# Side chains at the interface between a minibinder and a PQQ repeat protein

The starting design is an 80-residue minibinder modelled with its second and third helices against the strands and loops of its target, a pyrrolo-quinoline quinone (PQQ) repeat domain-containing protein from the FCB group. All structures and outcomes here are computed predictions, untested by experiment.

Target sequence, possibly a single domain: MWTHVFEDGSWVESSPVVAADAAFIGTSDALNLMAFDAATGDIRWQFFTGGWTWAQPMIDDNTVYIGAISAFPYYFEGVDLERGFFAVNATTGQQKWWVDLPAVKGYVTGGAFATSAVARGVVYVASLDGTIHAIRQ

Starting design: LTSSERRRILRELVRDSIREARRRIADSSISSSRRQNYERFLRFLERLQRLLNSSDPSGLVSAKSFRRTIRVIDLFFRFN

Computed backbone of the complex, before any changes:
Amino acid sequence: MWTHVFEDGSWVESSPVVAADAAFIGTSDALNLMAFDAATGDIRWQFFTGGWTWAQPMIDDNTVYIGAISAFPYYFEGVDLERGFFAVNATTGQQKWWVDLPAVKGYVTGGAFATSAVARGVVYVASLDGTIHAIRQ
Amino acid sequence: LTSSERRRILRELVRDSIREARRRIADSSISSSRRQNYERFLRFLERLQRLLNSSDPSGLVSAKSFRRTIRVIDLFFRFN
Repeated sequence: MWTHVFEDGSWVESSPVVAADAAFIGTSDALNLMAFDAATGDIRWQFFTGGWTWAQPMIDDNTVYIGAISAFPYYFEGVDLERGFFAVNATTGQQKWWVDLPAVKGYVTGGAFATSAVARGVVYVASLDGTIHAIRQ
Repeated sequence: LTSSERRRILRELVRDSIREARRRIADSSISSSRRQNYERFLRFLERLQRLLNSSDPSGLVSAKSFRRTIRVIDLFFRFN
């Protein structure tokens, strides 16, 4: 049994995802995706996205897929945060690839909040601009 | 603190953080994964710097944004 506490009230906006022996979760104030050893809770790696990492991760074939969200709440008014979509090596935390997603006008200015889906080497991402993107690995 | 004082403090913090991020990126002893994190962090810091140096830093210099920005930068260095 283990507990990880995000310091100073950093919020976690989605459920962790467990695959093999690791747990993956996105964060708010740390602007990252974190990987923990599922048995011990030790941090294996962290991946700085540069945006709100509120989406639930999707894991397929040792890759973690995660979207970042750019939003203008009172915390970063006027700062265009990351709104792209990332593929990350689940073992090492190394970026495999990244794509930008179209901007949207509003408090949330783009990104991906929904869990992506994967089939036969293609990742399907719902973008906050109302489009669906099919990305071949 | 006034908005001007918050702006000055953030400018100094961001400038110093950019220097440190660049130093870490150049350090051949860090892992590829950590170097990539510093590269993405550098892009984030450069976005902040551009706004802080503009004629209108918007709400970034409000008391809430000021505290949150310092916290985000502090958390990055704690994890990296």

On helix 2, R40, F41 and F44 gather around target F48, while R47 forms a salt bridge with target E82. Helix 3 brings R68, R71 and R78 to the target's acidic E7, D8 and D29, and the tail residues F79 and N80 lie by target Q46.

Residues belong to the binder unless marked as the target's. Each candidate is compared with the working design, the best one so far, which changes only when a candidate beats it.

## Helix 2 and the tail

The first candidate combines R to A at position 40, V to A at position 72 and F to R at position 79, leaving a much weaker predicted binder. The model finds no reliable placement for it. Originally, R40 lies against target F47, F48 and F86, V72 against target L31 and F76, and F79 against target M34 and Q46. Stripping packing from all these sites at once is the likely problem.

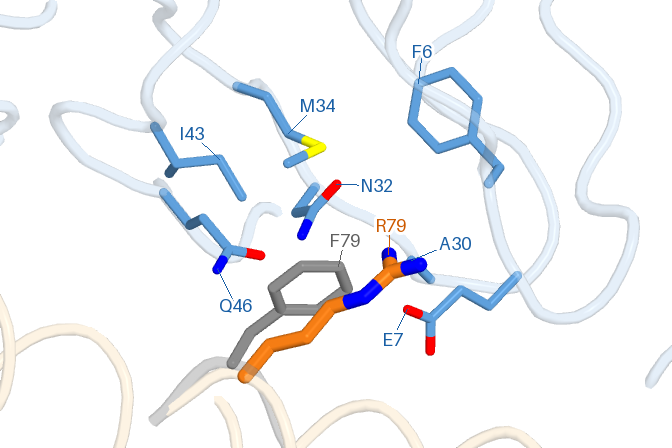
F to R at position 79 near target M34, I43 and Q46, with the old side chain gray, the new one orange and target residues blue. The close-ups each come from a single predicted structure, whose polar contacts are dashed; the text counts only contacts that most of the models share.

In terms of predicted binding, L to R at position 51 is an improvement. The leucine on helix 2 touches target G78, and the arginine extends to target V79 as well. Its long chain can still pack, and a positive tip plausibly suits a loop containing target E77 and D80. R51 joins the working design.

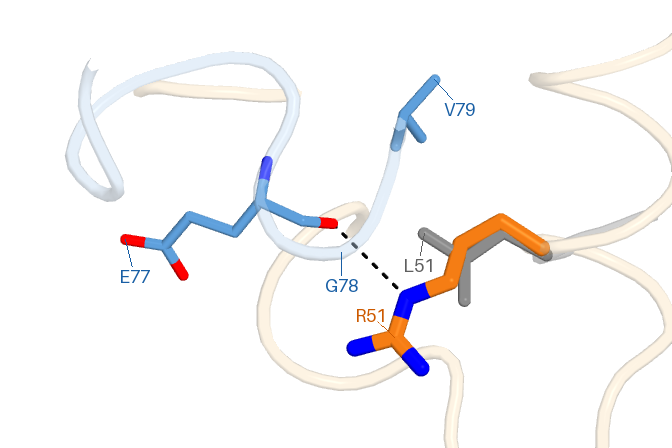
L to R at position 51 beside target E77, G78 and V79.

Together, S to A at position 33, F to P at position 41 and F to Y at position 79 are predicted to strengthen binding greatly. A33 and P41 keep their predecessors' partners, target Q94 and F48 respectively. Y79 exchanges target M34 for W45 while staying against target I43 and Q46, with a backbone hydrogen bond to the latter. The binder shifts, and N37 now hydrogen bonds to the backbone of target G93 and Q95 instead of Q46. All three mutations are carried forward and share the credit.

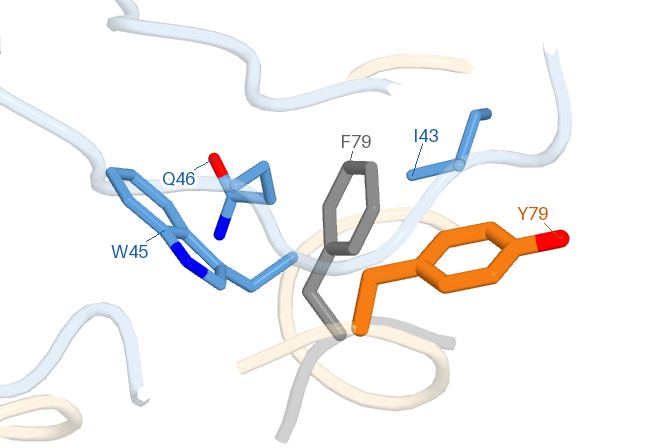
F to Y at position 79 by target I43, W45 and Q46, with the old binder laid onto the new pose.

On helix 2, R to K at both positions 34 and 40 disfavors binding in the model. Position 34 only grazes target Q94 either way. K40 keeps the salt bridge to target E82 and the packing on target F48 and F86, but trades target T49 for W98. Arginine's broad, flat tip may fit this aromatic site better than lysine's.

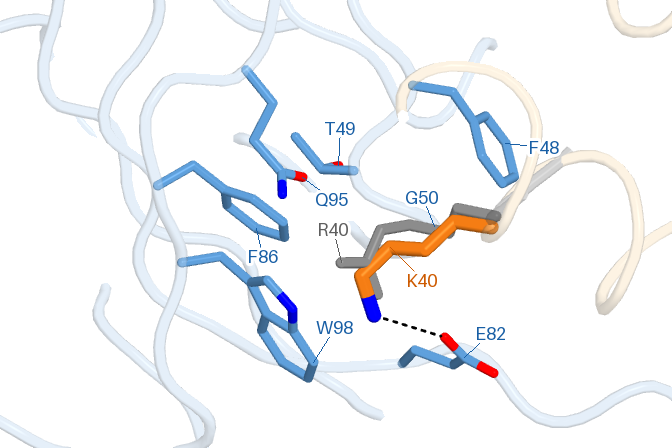
R to K at position 40 among target F48, T49, E82, F86 and W98.

## Helix 3, the loop before it and the central patch

A candidate with L to E at position 60, S to P at position 65 and R to I at position 71 leaves the binder far weaker, as predicted. P65 gains packing on target Y75 and F76, but E60 gives up the leucine's contact with target E77, and isoleucine cannot keep the salt bridge from position 71 to target E7. Adding a negative charge and removing a positive one probably both hurt on this acidic surface.

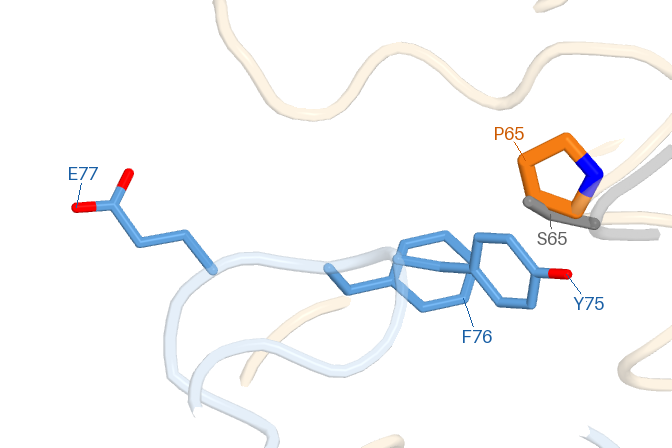
S to P at position 65 beside target Y75, F76 and E77.

For modelled binding, L to F at position 60, V to Y at position 72 and N to D at position 80 are a step backward. V72 touches target A30, whereas tyrosine also reaches target L31, F48 and F76. However, F60 hardly meets target E77, D80 loses the hydrogen bond to target Q46, and the binder shifts, breaking N37's bonds to the target backbone. Extra packing in one place apparently fails to cover losses elsewhere.

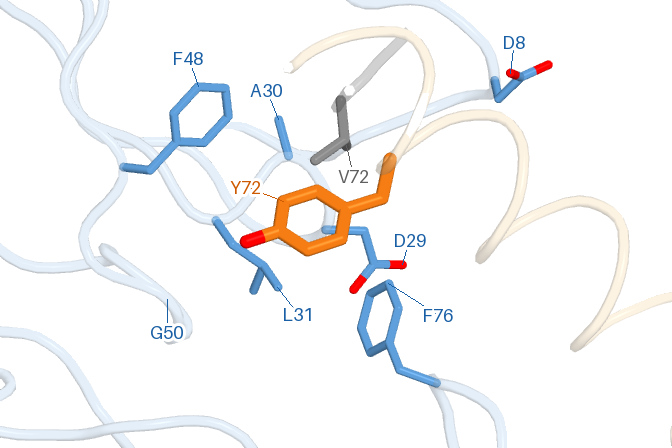
V to Y at position 72 near target A30, L31, F48 and F76.

Pairing P to L at position 41 with F to I at position 44 is predicted to weaken binding sharply. L41 still touches target F48. F44 spans target L31, F48, F76 and V79, but isoleucine keeps only F48 of these and lies toward target G50 and E82 in a shifted pose. A shorter, branched side chain seems unable to cover this hydrophobic patch.

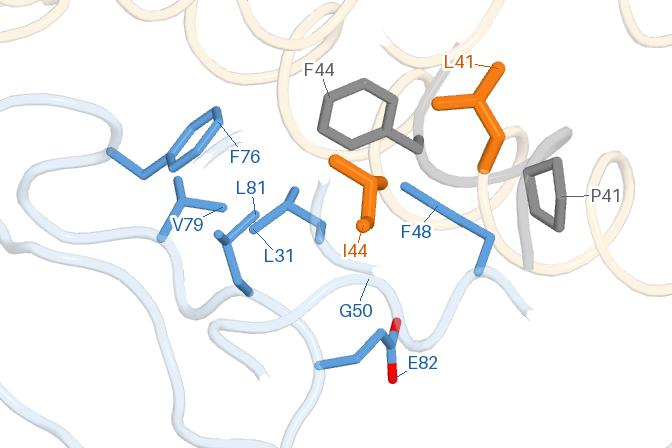
F to I at position 44 and P to L at position 41, near target L31, F48, F76 and V79.

## The tail and the charged flanks

On its own, Y to Q at position 79 strongly disfavors predicted binding. Glutamine hydrogen bonds to the backbone of target Q46 but loses the ring's packing on target I43, W45 and Q46. Neighboring N80 also lets go of target Q46. A polar contact appears to be a poor substitute for the aromatic surface here.

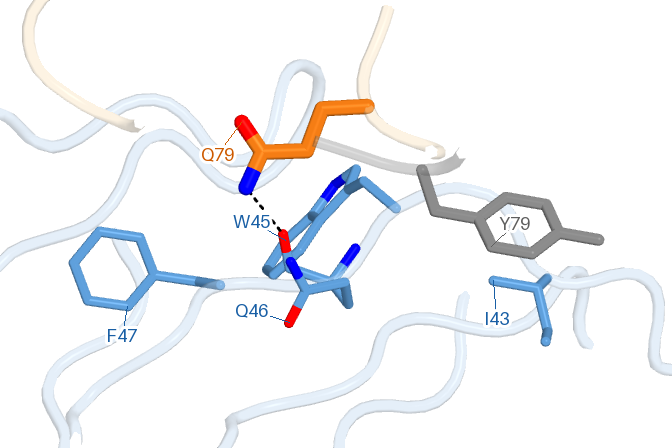
Y to Q at position 79 beside target I43, W45 and Q46.

Combining R to W at position 47 with L to Y at position 60 gives a much weaker binder in the calculations. Tryptophan still rests on target V79 and D80, but loses the arginine's salt bridge to target E82 and hydrogen bond to the backbone of target D80. Y60 leaves target E77 and only brushes target F76. Bulk probably cannot replace charge pairing at this edge.

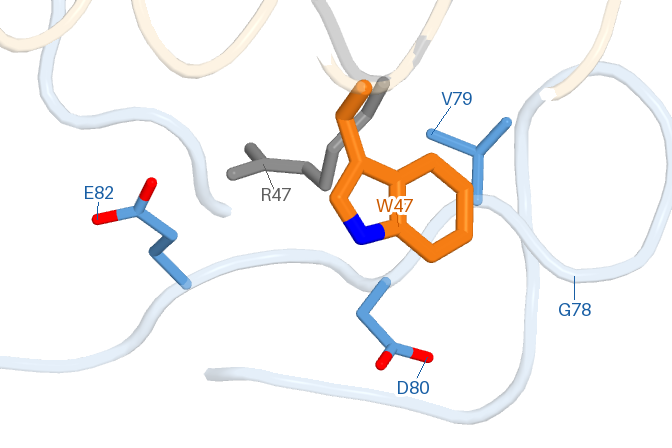
R to W at position 47 near target V79, D80 and E82.

In predicted binding, G to N at position 59 with Y to W at position 79 falls short of the working design. Position 59 remains marginal, near target E77. W79 preserves the backbone hydrogen bond and the packing on target I43 and W45, but no longer packs on target Q46, and N80 loses its bond there. The larger ring may be a partial fit, which would explain a milder loss than with glutamine.

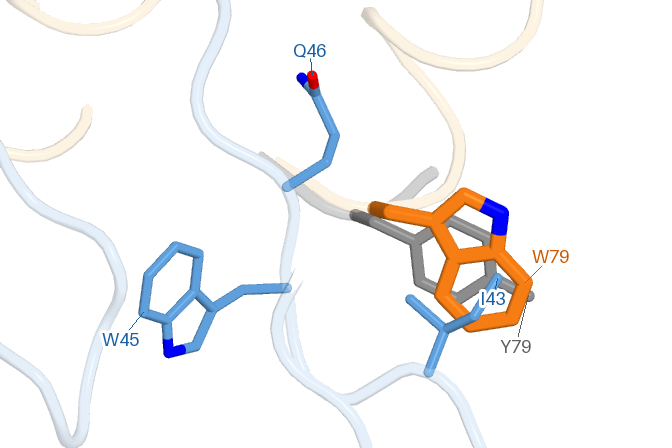
Y to W at position 79 against target I43, W45 and Q46.

The combination of R to S at position 34, R to Y at position 68 and Y to L at position 79 is expected to weaken binding considerably. S34 gains a hydrogen bond to target Q94, and Y68 bonds to the backbone of target D8 and G9. The cost is R68's salt bridge to target D29, along with the hold of positions 79 and 80 on target Q46. These losses presumably outweigh the new bonds.

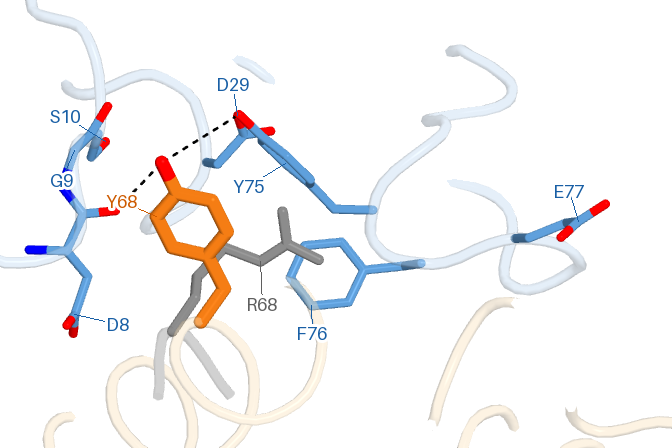
R to Y at position 68 near target D8, G9, D29 and Y75.

Mutating A to T at position 33, F to G at position 76 and Y to Q at position 79 heavily disfavors modelled binding. No trustworthy complex emerges. Q79 is already costly alone, and glycine removes the ring that rests on target F48 while probably loosening helix 3. The effect of T33, at the contact with target Q94, cannot be separated out.

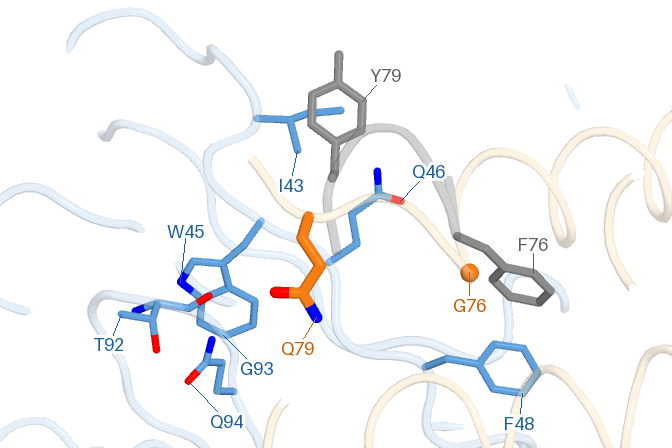
Y to Q at position 79 and F to G at position 76, with target I43, W45, Q46 and F48.

With A to V at position 33 and Y to L at position 79, the binder is predicted to be far weaker. V33 still packs on target Q94. Leucine touches target I43 and Q46 but misses target W45, and both its backbone and N80 lose their hydrogen bonds to target Q46. Both leucine candidates suggest that hydrophobicity alone is insufficient at position 79, though neither isolates it.

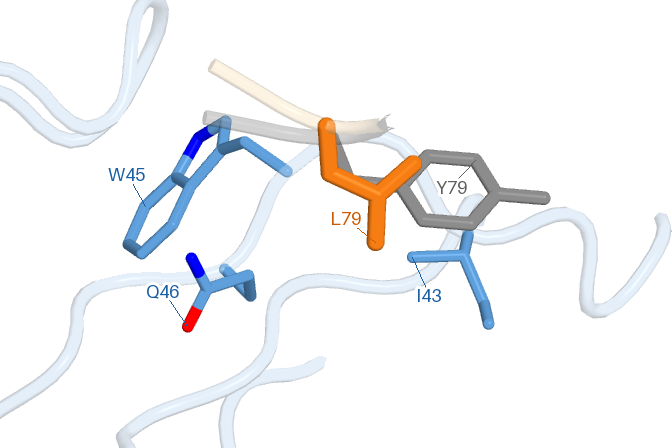
Y to L at position 79 beside target I43, W45 and Q46.

## The middle of helix 2

For computed binding, R to Q at position 40, R to E at position 47 and V to A at position 72 are a large step backward. Both salt bridges to target E82 disappear, Q40 leaves target F48, and A72 scarcely reaches target A30. E47 keeps only target V79 and brings a negative charge near target D80 and E82, where repulsion is likely.

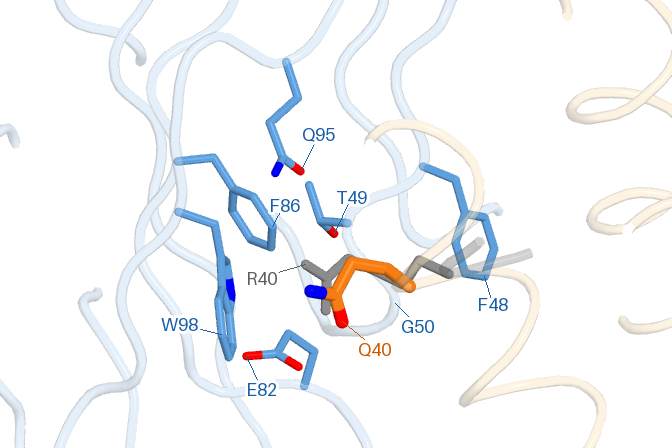
R to Q at position 40 among target F48, T49, E82 and F86.

Changing A to S at position 33, F to R at position 44 and G to S at position 59 is predicted to weaken binding drastically. The model cannot settle on a bound arrangement. Serine at 33 is tolerated in the starting design, and G59 only skims target E77, so suspicion falls on R44, which would put a charge in the patch formed by target L31, F48, F76 and V79.

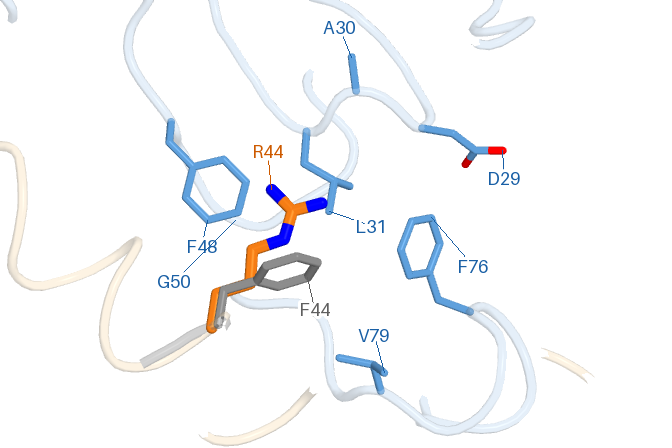
F to R at position 44 near target L31, F48, F76 and V79, with the variant laid onto the earlier design's pose.

Also on helix 2, R to Q at position 40 with L to E at position 48 strongly disfavors predicted binding. Again the placement is uncertain. Glutamine cannot form R40's salt bridge to target E82. L48 has little contact with target V79, so any harm from glutamate may come through its charge or the binder's own packing.

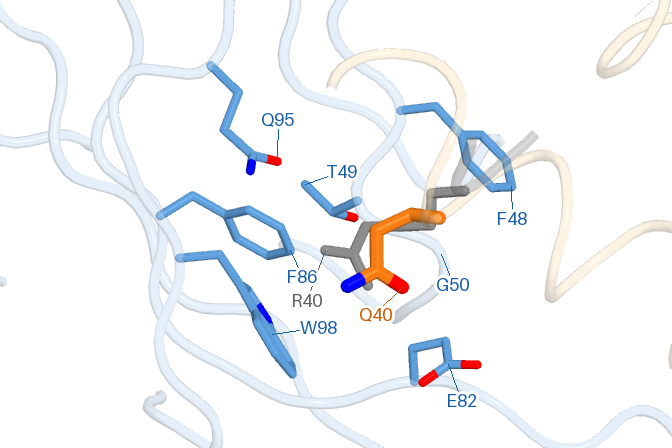
R to Q at position 40, with target F48, E82, F86 and Q95.

## The start of helix 3 and its neighbors

Taken together, R to K at position 34 and K to E at position 64 leave a stronger predicted binder. Position 34 remains at the fringe of target Q94. K64 has no lasting target contact, whereas E64 packs on target Y75, and R67 gains a salt bridge to target D8. That bridge also appears in some weaker candidates, so it is unlikely to be the whole explanation. E64 is the more plausible contributor, but it is not tested alone. Both mutations enter the working design.

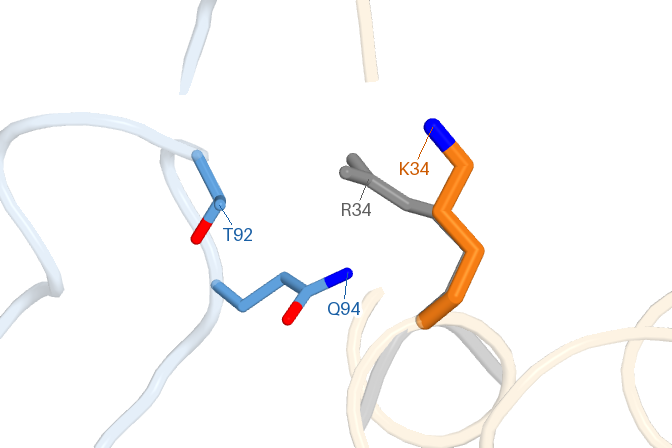
R to K at position 34 near target T92 and Q94.

In terms of predicted binding, R to Q at position 43 with R to Y at position 67 is a major setback. Position 43 hardly contacts target E82 before or after. Y67 loses the arginine's packing and salt bridge with target D8 and finds no other partner. Removing two positive charges near acidic target residues is a reasonable explanation.

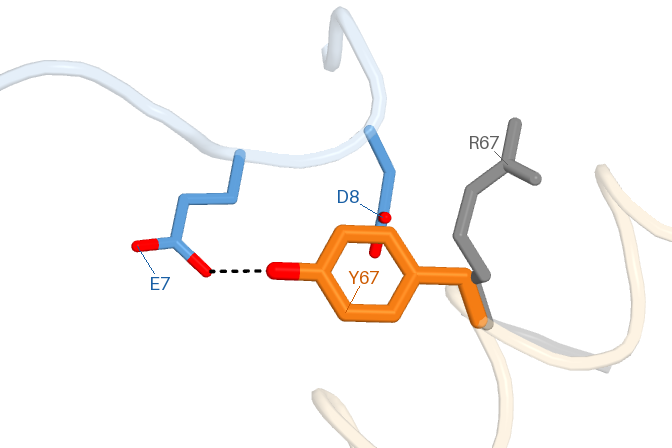
R to Y at position 67 near target E7 and D8.

The single mutation S to L at position 65 is predicted to weaken binding substantially. Serine packs on target Y75 and hydrogen bonds to its backbone. Leucine has no hydroxyl and contacts target F76 and E77 instead, while E64 loses target Y75 and L60 loses target F76. The bulkier side chain seems to disrupt a close fit against this loop.

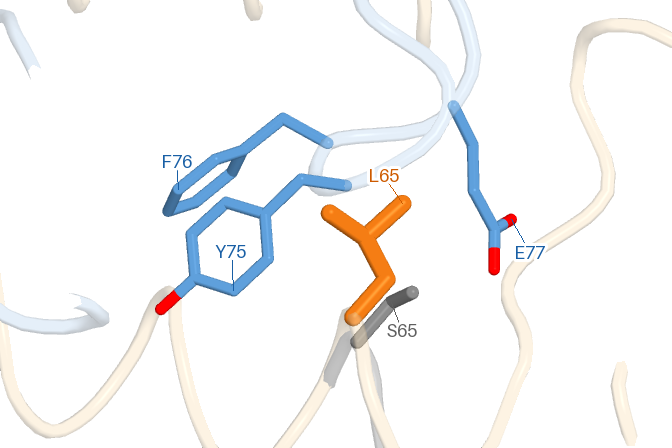
S to L at position 65 beside target Y75, F76 and E77.

## What this target wants

The best design overall carries A33, K34, P41, R51, E64 and Y79. It is predicted to bind much better than the starting design, with a confidently modelled interface.

Final design: LTSSERRRILRELVRDSIREARRRIADSSISSAKRQNYERPLRFLERLQRRLNSSDPSGLVSAESFRRTIRVIDLFFRYN

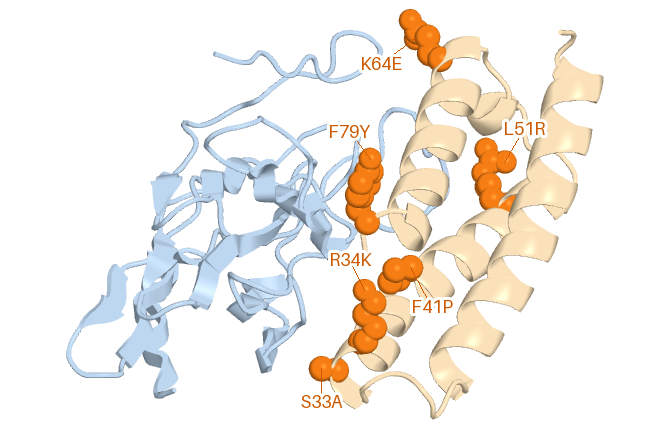
The whole final complex, with the target pale blue, the binder pale orange and side chains that differ from the start as orange spheres.

The predictions favor a hydrophobic center, with F44 spanning target L31, F48, F76 and V79, supported by P41 and F76 on target F48. At the tail they favor tyrosine at 79 against target I43, W45 and Q46, with N80 bonding to that glutamine. N37 ties helix 2 to the backbone of target G93 and Q95.

Around the center, they favor arginines: R40 and R47 for target E82, R51 along target E77 to V79, and R67, R68 and R71 for target D8, D29 and E7 respectively. Target Y75 is served by a small hydrogen-bonding serine at 65, with E64 alongside.

The predictions argue against a branched or charged residue at 44, glutamine or leucine at 79, bulk at 65, and replacing the salt-bridging arginines. The clearest evidence is at positions 51, 65 and 79, where mutations are tested alone, and the rest is inferred from combinations and modelled contacts.